# Minibinder edits against a type I restriction modification specificity protein

The target is a Type I restriction modification DNA specificity domain-containing protein from Eubacteriales, or possibly one domain of it.

Target sequence: MADGKLHCLDDQLSFELPEGWEWCNLSMIGTTNIGLTYRPTDITANGIMVLRSCNIVNDQIDLNDLVRVETTIRENQFAQENDILICARNGSRALVGKCALIPSLGEPASFGAFMAIYRTEYFSYIVHYLRSTFFRSVFNDGNSTTINQLTQDMLKRAIVPFPPLAEQHRIVAAIEAALYELNRIEKSLS

Starting binder: QAEKLIEELIKLAKKLVKEFGKNNFAFYLYFKDIYKEVKKLKKRIKKKMSKDEEEEEEEEIIELFQ

The predicted pose of the binder on its target:
């Protein structure tokens, strides 16, 4: 029933960090906010764009299916460049936790009630951590069930193995170089 | 051409192992996932090669019976 998660947690807890690395949680190095609740009558052509789960495609922001609203938007419900947009709730449980860095959008943006943002100065490293199976195993405990919601409290408490900045840059550079090569090879196959 | 793609995948895998090593903590966290994707893509390429070889073998058999 929960054997796979229990074993994964035990393995996670037994790891010694390399010299210079620290365990921290996401609330220590950034902030998280939940998105905007709006009514269908708030939707308007000239409104503020609202990023939703469908706007994360292949780990990137995709604006092909865009909703705009006119309603009160609190300051912490505006997305900023380099925020990590996270799908916090979805009818398809497999999509919970998918995320993307928000690029410069050229205009104000909010995000929907089933989304969250995580804002950190370490966004290049953290976005790859949030995509890792290590992170996903922490919250997809158990039992044939993936979680159907990633709460603000779960995000705040999530542990992250945090290296020095130079190591973050080296890791990120290597990840992104490898993904670039994989994507190029995959396109050649198609 | 598929053989060339497999060589590129092997080169990528070797580069990752060289830079981090299999016992490195960063390898465990991040590059194990990438290495898994390399293996999946290699499997897809080999499957495509096998299908193409089967089609060529059928064509040769047909010619022999003409």
């Amino acid at each position: 029933m929960a054997d796979g998660k229990l074993h994964c947690l035990d393995d996670q807890l037994s790891f010694e960090l390399p010299e210079g690395w620290e365990w921290c949680n996401l609330s220590m190095i950034g902030t998280t906010n939940i998105g905007l609740t709006y009514r269908p009558t708030d939707i308007t052509a000239n409104g503020i764009m609202v990023l939703r789960s469908c706007n994360i495609v292949n780990d990137q922001i995709d604006l092909n299916d865009l909703v705009r609203v006119e309603t009160t938007i609190r300051e912490n419900q505006f997305a900023q460049e380099n925020d990590i947009l996270i799908c916090a709730r979805n009818g398809s449980r497999a999509l919970v936790g998918k995320c993307a860095l928000i690029p410069s959008l050229g205009e104000p943006a909010s995000f929907g009630a089933f989304m969250a943002i995580y804002r950190t100065e370490y966004f290049s490293y953290i976005v790859h951590y949030l995509r890792s199976t290590f992170f996903r195993s922490v919250f997809n405990d158990g039992n044939s069930t993936t979680i159907n919601q990633l709460t603000q409290d779960m995000l705040k408490r999530a542990i992250v193995p945090f290296p020095p900045l130079a190591e973050q840059h080296r890791i990120v550079a290597a990840i992104e170089a490898a993904l670039y090569e994989l994507n190029r090879i995959e396109k050649s196959l198609s | 051409q598929a053989e060339k793609l497999i060589e590129e995948l092997i080169k990528l895998a070797k580069k990752l192992v060289k830079e981090f090593g299999k016992n490195n903590f960063a390898f465990y966290l991040y590059f194990k996932d990438i290495y898994k994707e390399v293996k999946k893509l290699k499997k897809r390429i080999k499957k495509k090669m096998s299908k193409d070889e089967e089609e060529e073998e059928e064509e040769e058999i047909i010619e022999l019976f003409q």

All structures here were computed models of binder and target, and all binding outcomes were predictions rather than measurements.

## The start of the binder's second helix

Adding Tyr30Arg to the starting binder made predicted binding far weaker. In the second helix, Tyr30 had hydrogen-bonded to target Tyr125 and nestled among His128, Tyr129, Ser132, Ile171 and Ile175. The arginine mutant could not be placed reliably on the target, perhaps because this largely aromatic and aliphatic pocket suited a charge poorly. The starting design remained the template.

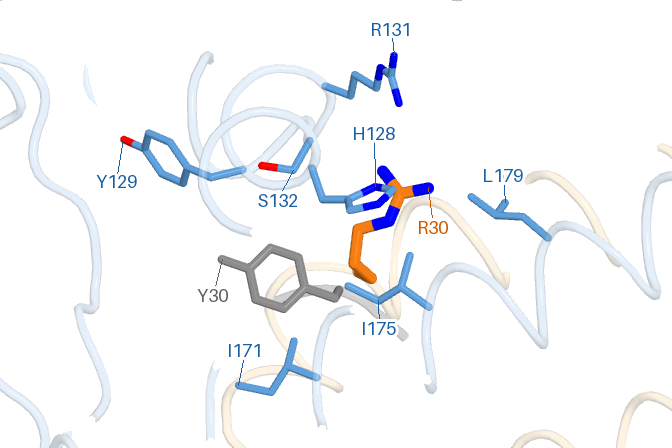
Tyr30Arg near target His128, Tyr129, Ile171 and Ile175, with the old side chain gray, the new one orange and target residues blue. Only one of the repeated predictions is pictured each time, with dashes for its possible hydrogen bonds; some don't hold up in repeat predictions, and the text doesn't count them.

Under Phe25Pro, predicted affinity moved upward. Phe25 had covered target Phe15, Leu17, Pro18, Trp21 and Pro161. Proline kept Phe15, Pro18 and Trp21, and binder Asn24 gained a hydrogen bond to target Glu167. Proline often suits a helix's first turn, so backbone rigidity may have outweighed the smaller footprint. This mutant became the template.

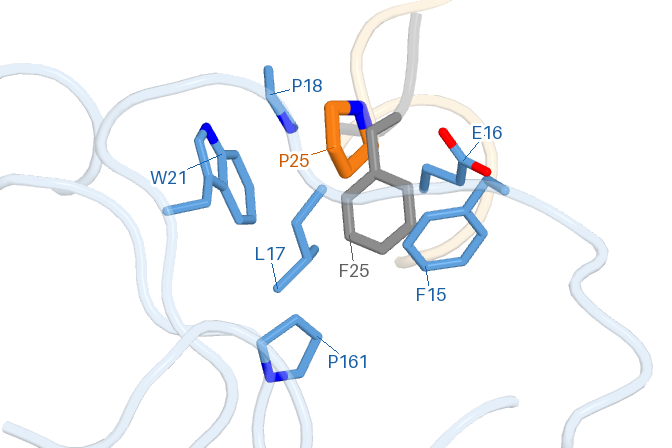
Phe25Pro beside target Phe15, Pro18 and Trp21.

The predicted outcome of Tyr30Phe was a gain in binding. Removing the hydroxyl gave up the hydrogen bond to target Tyr125 and the contact with Ser132, but the ring stayed against Tyr125, His128, Tyr129, Ile171 and Ile175. The bond may not have repaid the cost of burying a polar group. The edit joined the template.

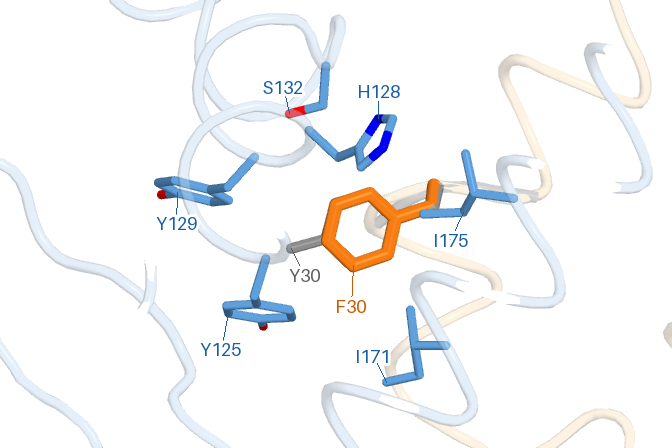
Tyr30Phe among target Tyr125, His128, Tyr129, Ile171 and Ile175.

## Along the target's C-terminal helix and its neighboring pockets

With Glu37Tyr, predicted affinity worsened. Glu37, midway along the second helix, had only grazed target Leu182. Tyrosine lay against Leu179, Leu182 and Glu186 and hydrogen-bonded to Asn183 and Glu186, while binder Leu12 lost target Glu181. The richer contacts did not explain the decline, and the edit was dropped.

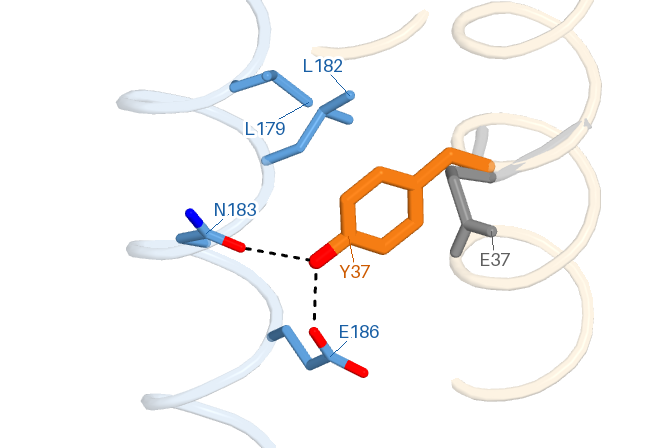
Glu37Tyr beside target Leu179, Leu182, Asn183 and Glu186.

Adding Leu9Thr and Phe30His together made predicted binding far weaker. In the first helix, threonine still touched target Ile185, as leucine had. Histidine kept target His128, Tyr129 and Ile175 but lost Tyr125 and Ile171. A smaller, more polar ring plausibly fitted the pocket badly, though threonine, a poor helix former, could have contributed. Neither edit was kept.

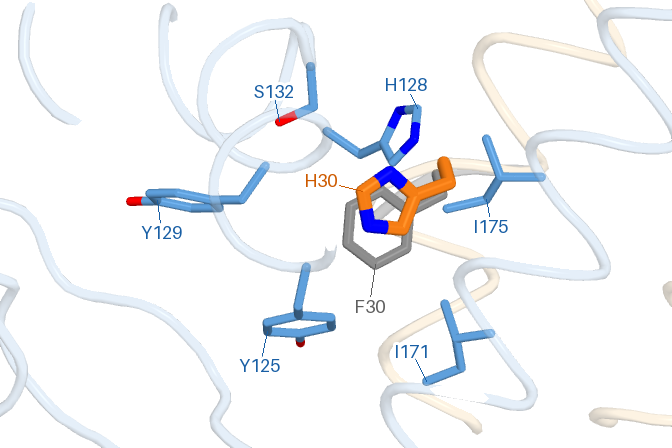
Phe30His among target Tyr125, His128, Tyr129, Ile171 and Ile175.

Under Asn24His and Leu29Val, modelled affinity rose. In the loop between the binder's helices, histidine preserved asparagine's hydrogen bond to target Glu167 and added packing against Trp21 and Ile171. The shorter valine kept target Phe134 and Pro161 but no longer reached Trp21. The two may have complemented each other around Trp21, although neither was tested alone. Both entered the template.

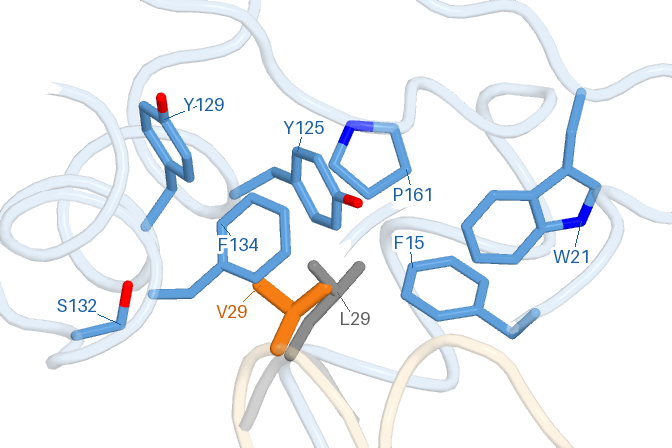
Leu29Val near target Trp21, Phe134 and Pro161.

The computed outcome of Leu5Tyr with Phe20Tyr was a loss of binding. Tyr5 kept leucine's contact with target Ile185 and added a hydrogen bond to Ser188. At the first helix's other end, Phe20 had rested on target Arg170, Ile171 and Ala174, whereas Tyr20 retained only Ile171. The hydrogen bonds from binder Glu19 to target Arg170 and from binder His24 to target Glu167 also disappeared, suggesting that the added hydroxyl disturbed this corner. The pair was discarded.

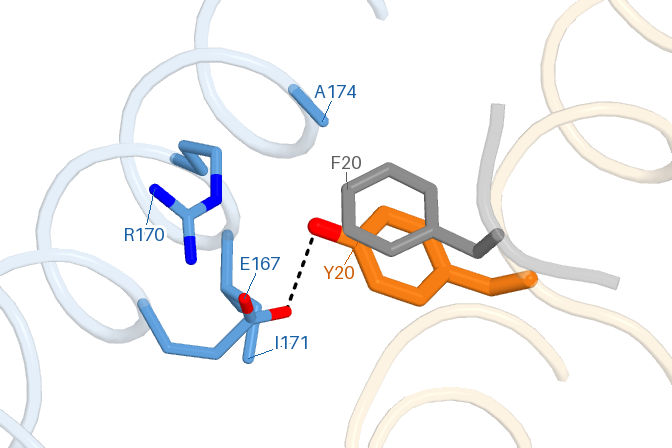
Phe20Tyr beside target Glu167, Arg170, Ile171 and Ala174.

Glu37Tyr was tried again, now on the template carrying His24 and Val29, and predicted affinity was maintained. Tyrosine again replaced a glancing contact with packing on target Leu179, Leu182 and Glu186 and hydrogen bonds to Asn183 and Glu186. The contacts did not show why the earlier penalty was absent. The template stayed as it was.

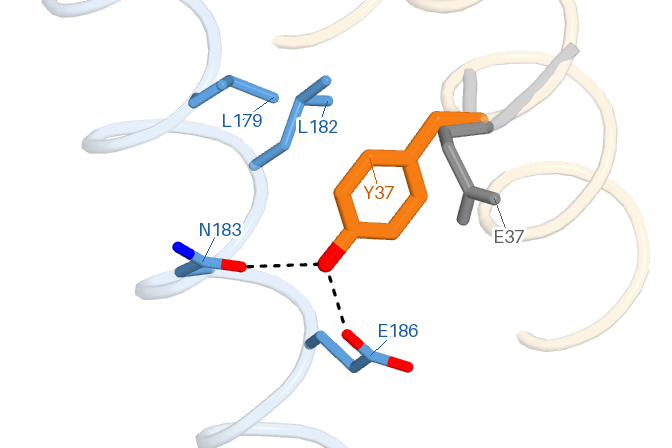
Glu37Tyr with target Leu179, Leu182, Asn183 and Glu186.

## Around the tip of the target's C-terminal helix

Adding Leu5Tyr and Glu63Arg left predicted binding about the same. Tyr5 reached beyond leucine's partner, target Ile185, to Ser188 and Leu189, hydrogen-bonding to the serine. Binder position 63 had no lasting target contact with either charge. Neither edit was carried forward.

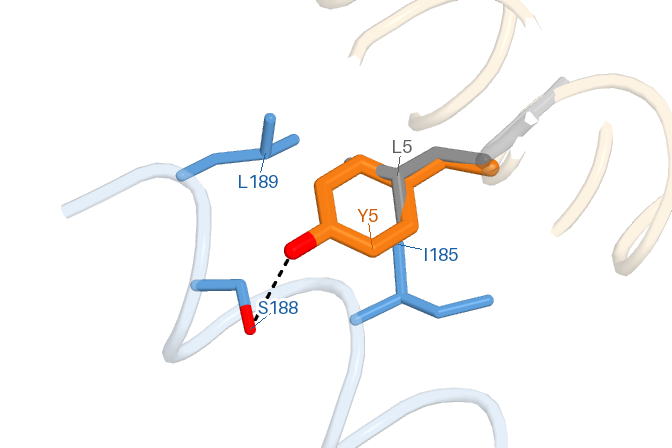
Leu5Tyr beside target Ile185, Ser188 and Leu189.

Under Leu5Tyr and Glu37Tyr, computed affinity hardly moved. Both tyrosines reached further than the residues they replaced, Tyr5 to target Ser188 and Leu189, and Tyr37 to Leu179, Asn183 and Glu186. Polar contacts at the interface's edge compete with water, which may be why their hydrogen bonds brought so little. The template was retained.

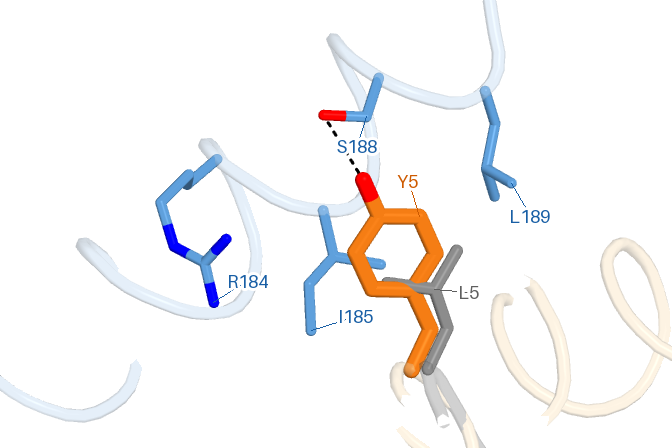
Leu5Tyr near target Arg184, Ile185, Ser188 and Leu189.

The predicted outcome of Leu5Tyr alone was no real change in binding. Tyrosine kept target Ile185 and again added the hydrogen bond to Ser188. Its neutrality on the same template pointed to Phe20Tyr as the likely cause of the earlier loss when the two were paired. Leu5 stayed.

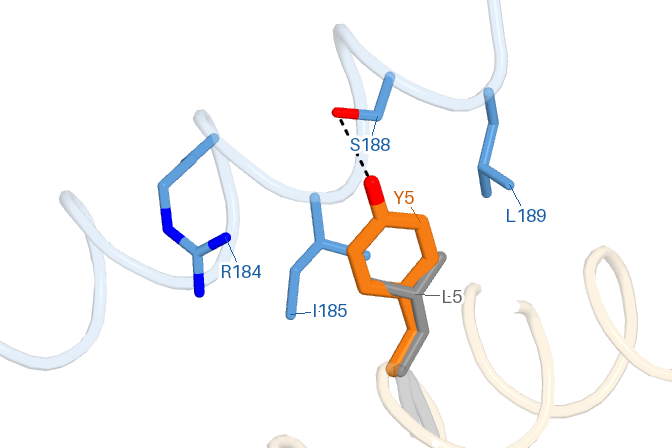
Leu5Tyr alone, with target Arg184, Ile185, Ser188 and Leu189.

## Positions on both binder helices

With Glu19Tyr, predicted affinity worsened sharply. Glu19, late in the first helix, had made a backbone hydrogen bond with target Arg170. Tyrosine held no persistent target contact, and binder His24 lost target Ile171. Since tyrosine offers the same backbone atoms, a local shift or the loss of negative charge near Arg170 may have been responsible. Glu19 was kept.

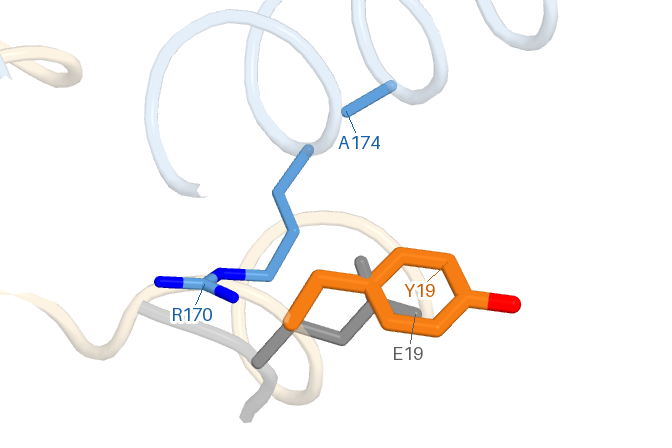
Glu19Tyr near target Arg170 and Ala174.

Adding Val38Ile made essentially no difference to modelled binding. Both side chains merely brushed target Leu182 from the second helix, so the extra carbon apparently found nothing to fill. The edit was not adopted.

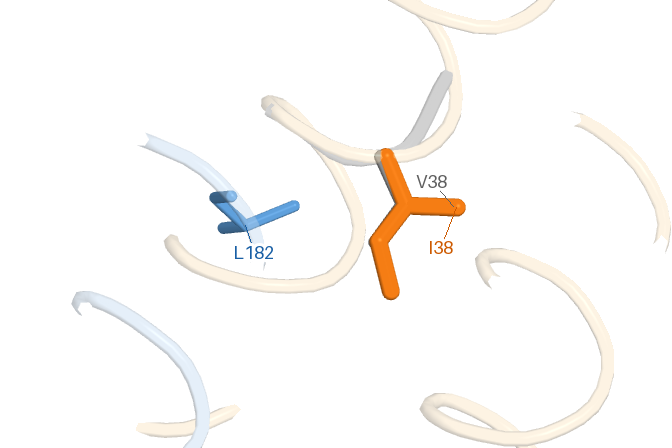
Val38Ile beside target Leu182.

Under Val29Ala, predicted affinity fell steeply. Valine had sat against target Phe134 and Pro161, while alanine only skimmed these and Ser132. Binder His24 also lost target Ile171, and a new salt bridge from binder Glu19 to target Arg170 did not compensate. Leucine and valine had both reached this nonpolar patch, and alanine was probably too short. Val29 stayed.

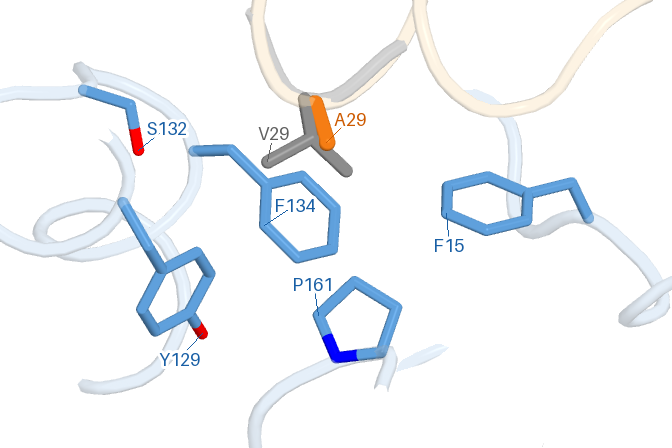
Val29Ala near target Ser132, Phe134 and Pro161.

The computed outcome of Glu37Tyr with Lys39Arg was no appreciable change in binding. Tyr37 again spread over target Leu179, Leu182 and Glu186, this time hydrogen-bonding only to Glu186, and binder Lys40 formed a salt bridge with that glutamate. Neither lysine nor arginine at binder position 39 engaged the target consistently. Both edits were left out.

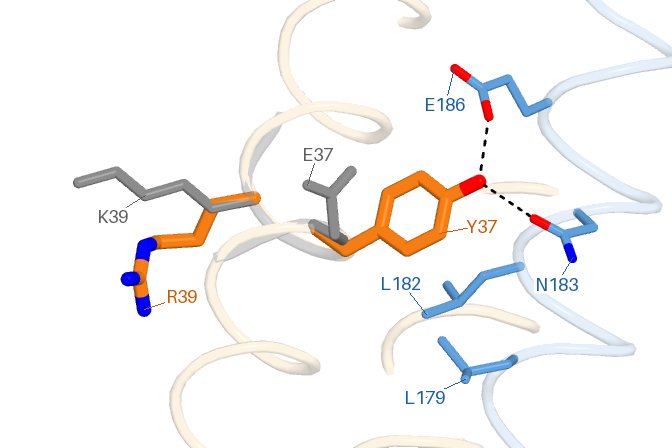
Glu37Tyr and Lys39Arg, with target Leu179, Leu182, Asn183 and Glu186.

With Ile45Leu, predicted affinity was maintained. Both isomers, further along the second helix, leaned on target Leu189, suggesting that this contact was indifferent to where the side chain branched. The template kept Ile45.

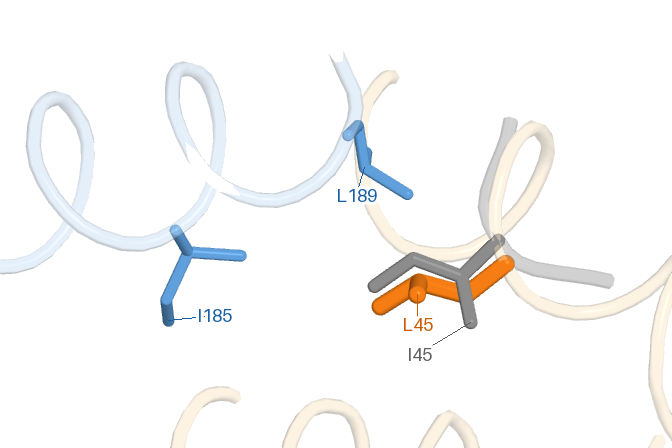
Ile45Leu near target Ile185 and Leu189.

Adding Val38Phe and Leu41Met weakened predicted binding. Phenylalanine pressed against target Leu182, which valine had only brushed, and methionine added Ile185 to leucine's contacts with Leu182 and Glu186. Binder Leu12, however, lost target Leu182. The added bulk may have crowded it out, though the two edits were not separated. Neither was kept.

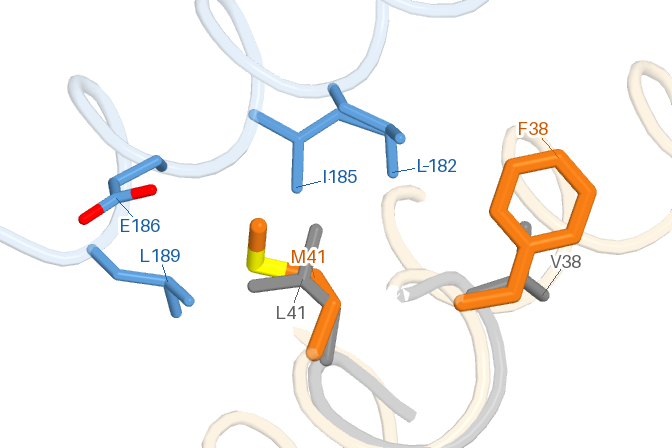
Val38Phe and Leu41Met beside target Leu182, Ile185, Glu186 and Leu189.

## The interface as a whole

The best design carried Asn24His, Phe25Pro, Leu29Val and Tyr30Phe. It had a confidently modelled interface and was predicted to bind far better than the starting binder.

Final binder: QAEKLIEELIKLAKKLVKEFGKNHPAFYVFFKDIYKEVKKLKKRIKKKMSKDEEEEEEEEIIELFQ

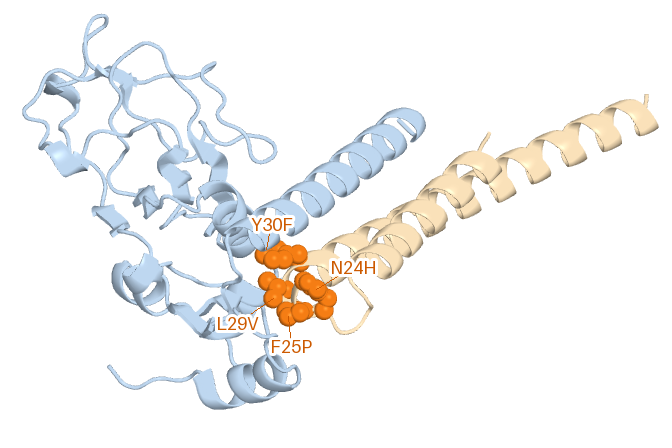
The final complex, with the target pale blue, the binder pale orange and side chains that differ from the start as orange spheres.

The predictions favored a close, mostly nonpolar fit around the binder's loop and the start of its second helix. Binder position 30 did best with phenylalanine, in the pocket of target Tyr125, His128, Tyr129, Ile171 and Ile175. Position 29 needed more than alanine to reach target Phe134 and Pro161, and valine served well alongside His24, which touched target Trp21, Glu167 and Ile171. Proline suited position 25, against target Phe15, Pro18 and Trp21. Binder Glu19 and Phe20 were best preserved beside target Arg170.

Binder Leu9, Leu12, Phe31, Ile34 and Leu41 continued the nonpolar face along the target's C-terminal helix. Polar links ran from binder Glu8, Asp33 and Arg44 to target Arg184, Thr133 and Glu186, respectively. None of these binder positions was edited alone, so their individual value remained open.

The predictions argued against arginine and probably histidine at binder position 30, alanine at 29, tyrosine at 19 and probably 20, and combined bulk at 38 and 41. Tyrosines at 5 and 37 added contacts without improving predicted binding. This target appeared to reward well-fitted hydrophobic side chains around Trp21, Phe134 and Ile171 more than extra hydrogen bonds at the rim.